# Substitutions in a minibinder against Arabidopsis CML33

The target was CML33, a probable calcium-binding protein from Arabidopsis thaliana. The site was mostly helical and spanned both halves of the protein, with hydrophobic patches bordered by charged side chains.

Target sequence: MNNMSLSDIFERFDTSKDGKISWEEFRDAIHALSPSIPSEKLVEMFIQLDTNGDGQVDAAKFASCMDQTAQSSGGDVEKELKDAFKLYDINCDGKISANELHVVMTRLGEKCTVESCVGMVQAIDVDGDGYIRFVGV

Starting binder sequence: MPPEQAKEGPNWTRKEAMDYFMLLLNMARFILRLLRMARAGLEKSPLLREIERAFVERGAKTDEEVDAVITEIWERKRQ

All structures and binding effects described here came from computational prediction, not from experiments. The 79-residue binder had a long N-terminal loop and three helices. Each mutant was made from and compared with the best design so far, called the parent. Substitutions always refer to the binder.

## Ala28→Gly and Ile31→Ala

When Ala28→Gly and Ile31→Ala were introduced, predicted binding was essentially unchanged, and the parent was kept. In helix 1, binder Ala28 had rested against target Ala84, Leu87 and Tyr88, and binder Ile31 against target Ile30 and Leu33. The smaller replacements only grazed these residues, suggesting that close packing here was dispensable.

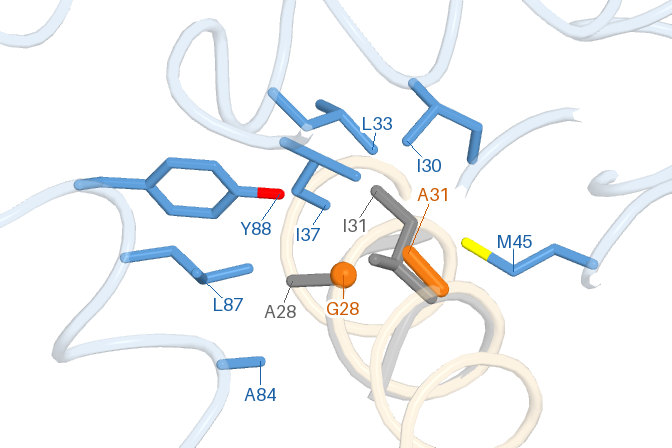
Ala28→Gly and Ile31→Ala near target Ile30, Leu33, Ala84 and Tyr88, with old side chains gray, new ones orange and target residues blue. The close-ups each come from a single predicted structure, whose polar contacts are dashed; the text goes by what most predictions agree on, which may be fewer bonds.

## Gly9→Asn, Pro10→Gly and Glu52→Lys

Gly9→Asn, Pro10→Gly and Glu52→Lys made the modeled binder neither more nor less potent and were dropped. In helix 2, Lys52 replaced like-charge pairings with salt bridges to target Glu40 and Glu44. Loop position 9 lost its backbone hydrogen bond to target Ser116, so the effects may have canceled.

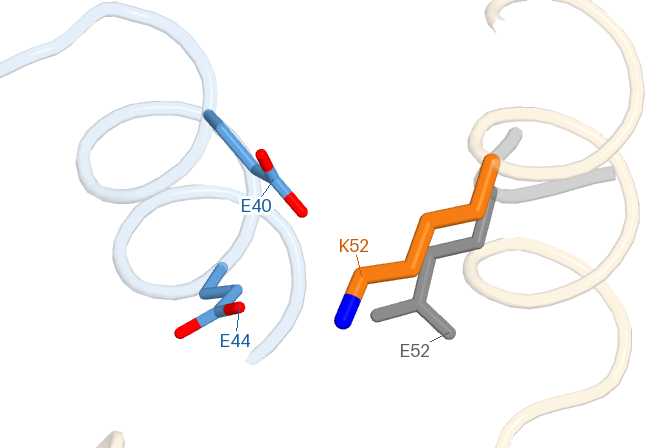
Glu52→Lys beside target Glu40 and Glu44.

## Gln5→Lys

Gln5→Lys gave parity in predicted affinity and was not retained. Either side chain at this loop position merely brushed target Glu110, and lysine formed no salt bridge.

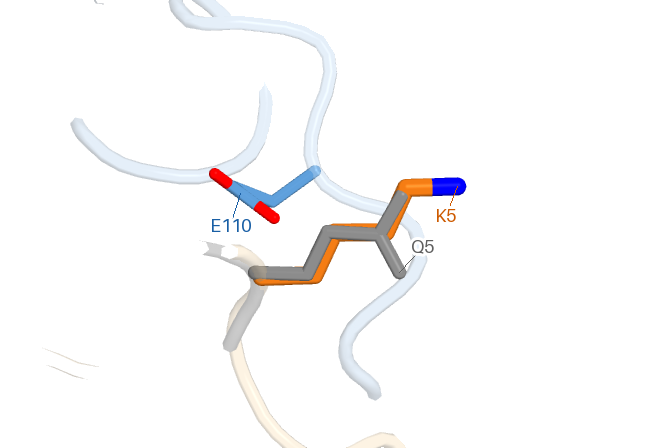
Gln5→Lys near target Glu110.

## Met18→Ser

When Met18→Ser was modeled, the complex was about as stable, and the parent stood. Serine gave up most of this helix 1 position's packing against target Ile124, which apparently contributed little.

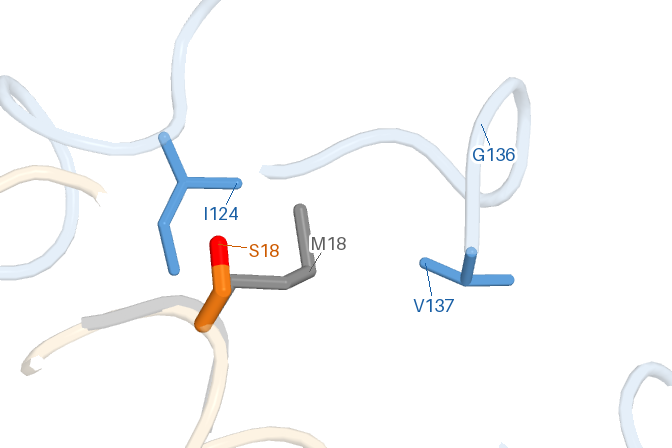
Met18→Ser near target Ile124, Gly136 and Val137.

## Ile70→Ala

When Ile70→Ala was introduced, predicted binding improved, and the mutant became the parent. In helix 3, isoleucine had contacted target Trp23, Ser39 and Val43, whereas alanine kept only Trp23. Binder Ile51 now reached target Val43, and binder Asp63 settled against target Ser39. Removing bulk may have let helices 2 and 3 seat more closely.

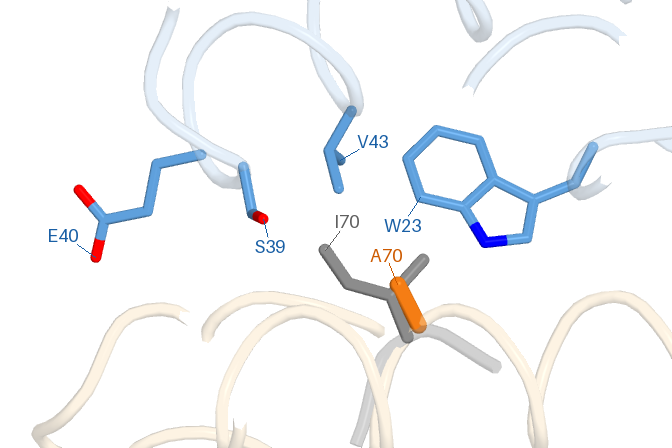
Ile70→Ala among target Trp23, Ser39, Glu40 and Val43.

## Trp74→Met

Trp74→Met left the binder's predicted potency about the same, so the parent remained. This helix 3 position lost a hydrogen bond to target Asp50 and packing with target Val43 and Gly55. Methionine still covered target Trp23, Phe46 and Ile47, which seemed sufficient.

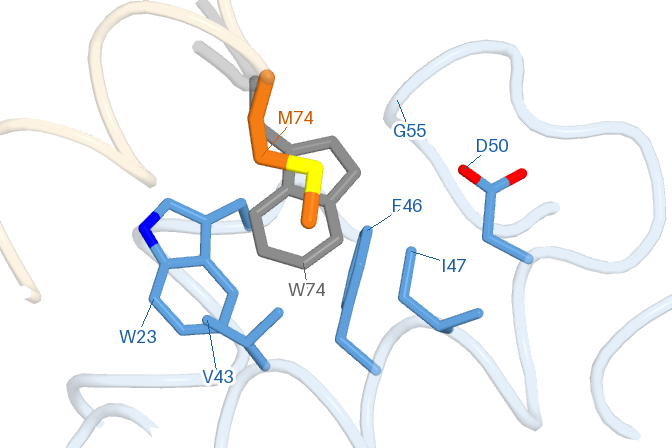
Trp74→Met near target Trp23, Phe46, Ile47 and Asp50.

## Ile31→Ala, Glu43→Thr and Trp74→Met

Ile31→Ala, Glu43→Thr and Trp74→Met gave a slight gain in predicted affinity, and all were carried forward. In the loop after helix 1, Glu43 had made no lasting contact. Threonine lay against target Glu44, Ile47 and Gln48 and hydrogen-bonded to the last, while the other substitutions again reduced contact. A neutral residue may suit the neighborhood of target Glu44, but Glu43→Thr was never tested alone.

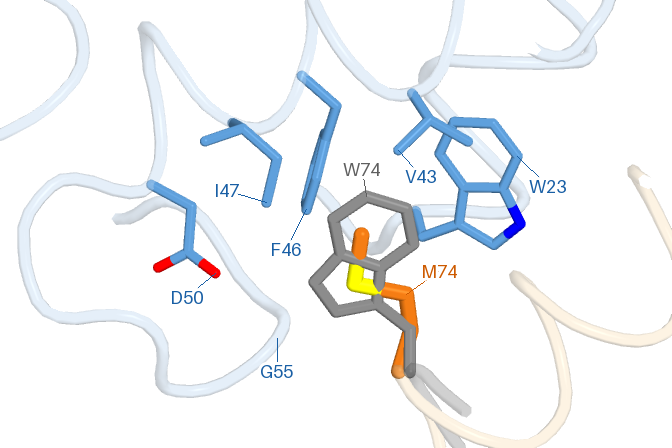
Trp74→Met in this mutant, near target Trp23, Phe46 and Ile47.

## Leu23→Lys, Leu35→Phe and Asp67→Glu

When Leu23→Lys, Leu35→Phe and Asp67→Glu were modeled, the complex was destabilized, and the mutant was discarded. In helix 1, position 23 traded packing against target Met4, Ile9 and Arg12 for a salt bridge to target Asp8. Binder Phe35 still met target Ile37, Lys41 and Met45, and Glu67 in helix 3 kept the bridge to target Arg27. Lost nonpolar contact or added bulk could have been responsible.

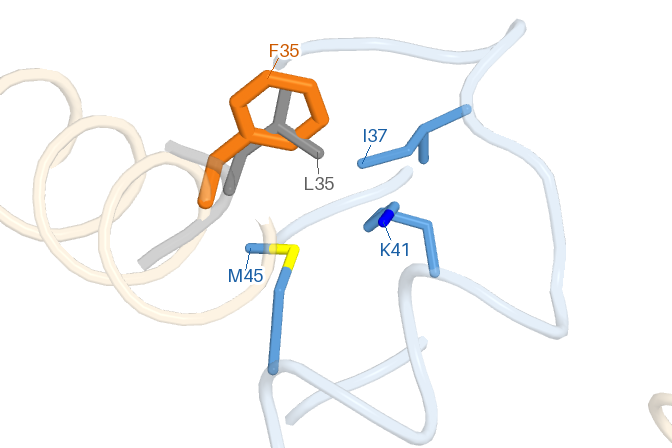
Leu35→Phe against target Ile37, Lys41 and Met45.

## Tyr20→Phe and Phe21→Thr

When Tyr20→Phe and Phe21→Thr were introduced into helix 1, predicted binding weakened, and neither was kept. Binder Phe21 had filled a hydrophobic pocket of target Phe85, Ile96, Met120, Ile124, Ile132 and Val137, which the small, polar threonine hardly reached. Binder Phe20 retained contact with target Met105 and Met120 but lacked the hydroxyl that had bonded to target Glu110. Either loss may have mattered.

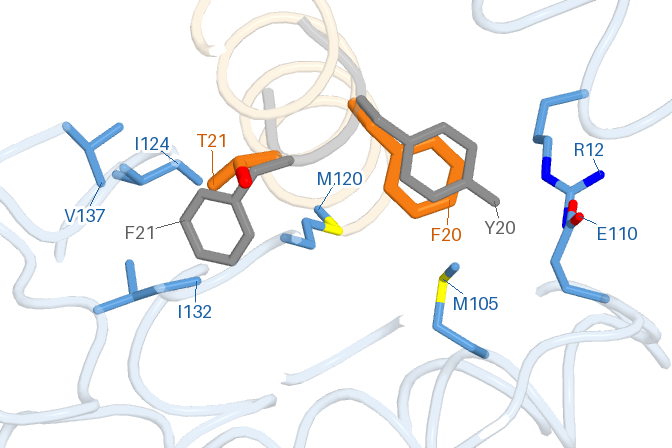
Tyr20→Phe and Phe21→Thr near target Met105, Glu110, Met120, Ile124 and Ile132.

## Asn26→Gln

Asn26→Gln rendered the binder no more or less potent in the prediction and was set aside. The longer amide in helix 1 kept contact with target Ile9 and lost it with target Met4, apparently at little cost.

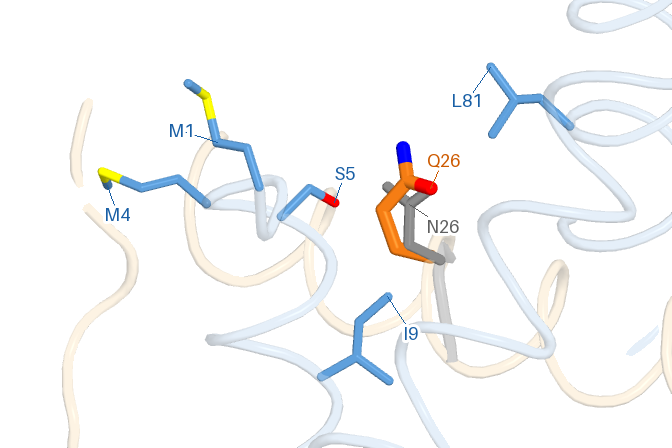
Asn26→Gln near target Met4 and Ile9.

## Glu4→Pro

Glu4→Pro matched the parent in predicted affinity and did not replace it. Unlike glutamate, proline at this loop position rested on target Asp8, as binder Pro3 now did. Binder Pro2 lost that contact and binder Ala6 lost its backbone hydrogen bond to target Glu110, suggesting an even trade.

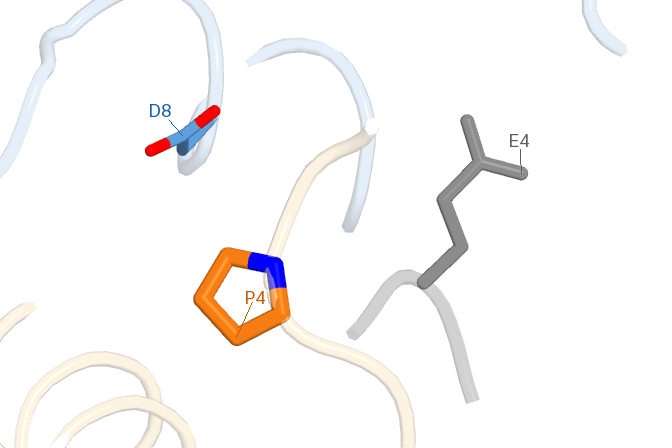
Glu4→Pro beside target Asp8, with the old binder superimposed on the new pose.

## Ala17→Val

When Ala17→Val was modeled, the stability of the complex was essentially unaffected, and the parent stayed. Valine in helix 1 added target Ala123 to existing contacts with target Met120 and Ile124, so there seemed to be room for extra bulk without a net benefit.

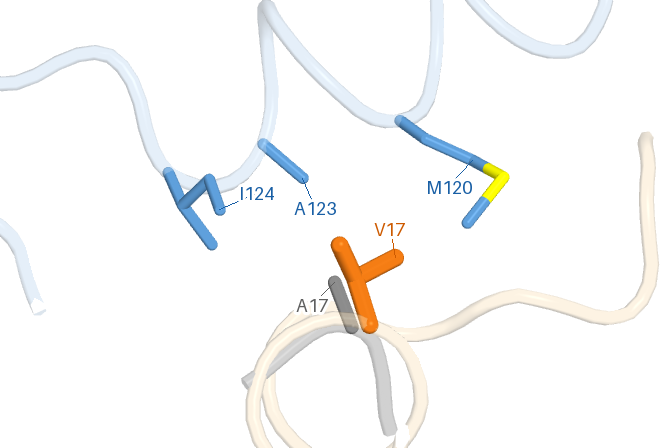
Ala17→Val against target Met120, Ala123 and Ile124.

## Pro2→Tyr and Leu34→Tyr

When Pro2→Tyr and Leu34→Tyr were introduced, predicted binding was greatly weakened, and both were rejected. Leu34 in helix 1 had nestled among target Phe26, Met45, Gln48, Leu49 and Met66. Tyrosine lost target Phe26 and Met66 and met Cys65 instead, while binder Tyr2 simply added target Ser5 to its loop contacts. A large, hydroxyl-bearing ring probably fitted the nonpolar pocket poorly, although the substitutions were not separated.

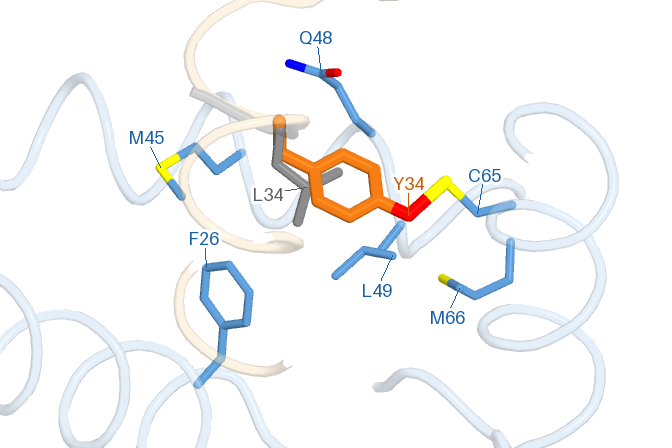
Leu34→Tyr among target Phe26, Met45, Leu49, Cys65 and Met66.

## Pro2→Ile, Trp12→Gly and Leu23→Val

Pro2→Ile, Trp12→Gly and Leu23→Val left computed potency about level and were not adopted. Both loop positions disengaged, removing tryptophan's hydrogen bonds to target Ser116 and its packing against target Gly119 and Met120. Binder Val23 lay against target Met4, Asp8 and Arg12. The contacts did not explain why the losses were tolerated.

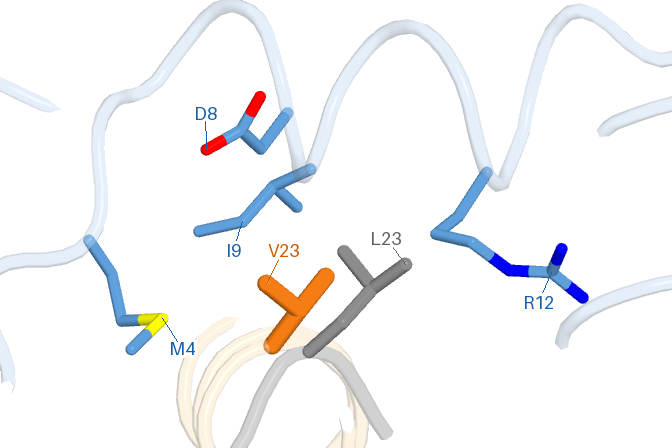
Leu23→Val near target Met4, Asp8, Ile9 and Arg12.

## Gly9→Asp

Gly9→Asp brought neither gain nor loss in predicted affinity, leaving the parent in place. This loop position bonded to target Ser116 through its backbone, and the bond survived the added side chain.

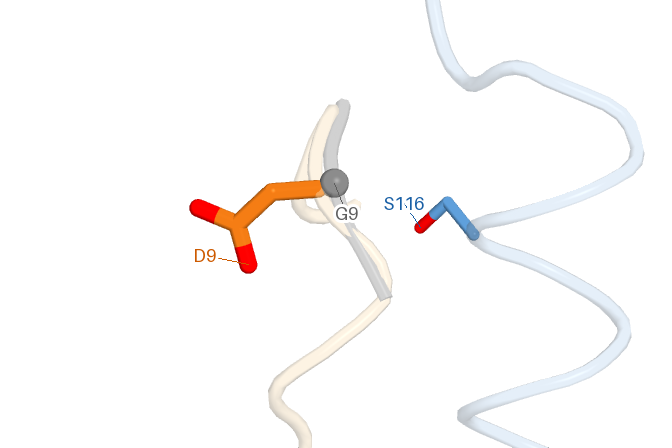
Gly9→Asp beside target Ser116.

## Ala6→Leu and Asp19→Phe

When Ala6→Leu and Asp19→Phe were modeled, the complex was no more or less stable, and neither was retained. Binder Leu6 reached target Met105 but lost the loop's backbone hydrogen bond to target Glu110. Phe19 in helix 1 leaned on target Met4, which aspartate had only skimmed. Gains and losses may have balanced.

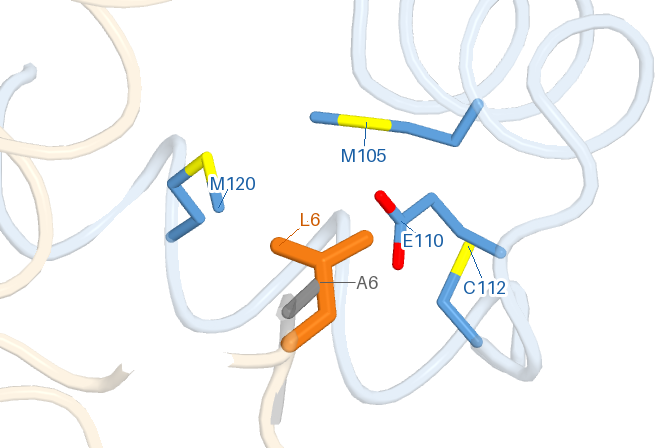
Ala6→Leu near target Met105, Glu110 and Cys112.

## Glu4→Pro and Ala28→Gly

When Glu4→Pro and Ala28→Gly were introduced, predicted binding improved slightly, and both were kept. Proline again contacted target Asp8, while glycine loosened contact with target Ala84 and Tyr88. Each had appeared in a neutral mutant before, so the benefit may have depended on the combination. The contacts offered no clear reason.

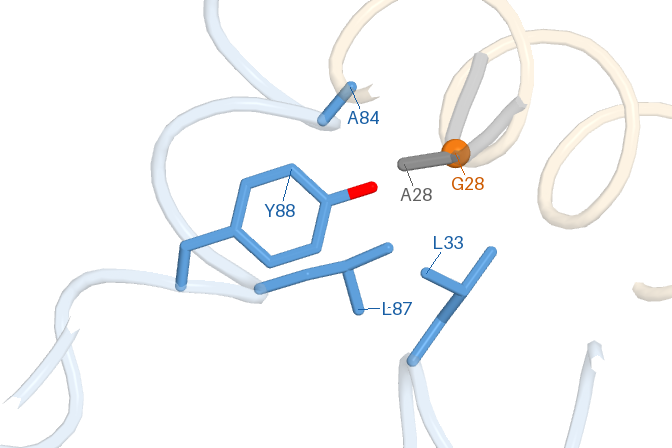
Ala28→Gly near target Leu33, Ala84, Leu87 and Tyr88.

## The resulting design

The best design carried Glu4→Pro, Ala28→Gly, Ile31→Ala, Glu43→Thr, Ile70→Ala and Trp74→Met. It was predicted to bind far better than the starting binder, with a confidently modeled interface.

Final sequence: MPPPQAKEGPNWTRKEAMDYFMLLLNMGRFALRLLRMARAGLTKSPLLREIERAFVERGAKTDEEVDAVATEIMERKRQ

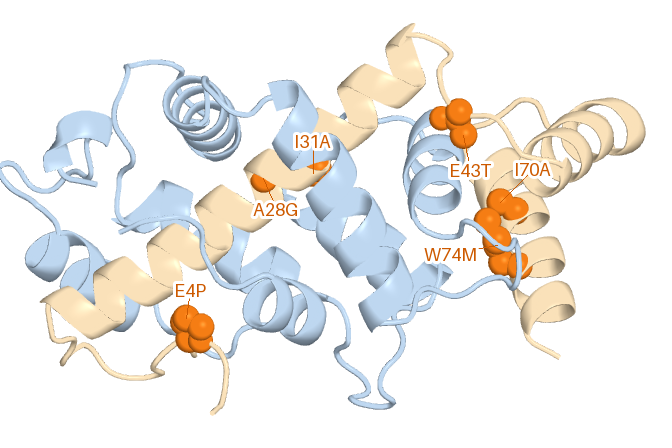
The whole complex, with the target pale blue, the binder pale orange and side chains that differ from the start as orange spheres.

## What CML33 wanted from a binder

The predictions favored a helix 1 that engaged both halves of the target, with aromatic Phe21 in one hydrophobic pocket and aliphatic Leu34 in the other. They also favored binder Tyr20, hydrogen-bonded to target Glu110, and a nonpolar residue at binder position 23. These preferences were inferred from combined substitutions. Salt bridges from binder Arg29 and Arg33 to target Glu80 also lined the interface but went untested.

The clearest single preference was for small alanine at binder position 70, beside target Trp23. Small residues were accepted at binder positions 28 and 31, methionine sufficed at 74, and Thr43 and Pro4 belonged to slightly favorable combinations. Much of the N-terminal loop tolerated change.

The predictions argued most strongly against the pairing that put tyrosine at binder position 34. They also disfavored trimming positions 20 and 21 together, and combining lysine at 23 with larger residues at 35 and 67. Extra contacts or salt bridges alone did not reliably improve predicted binding.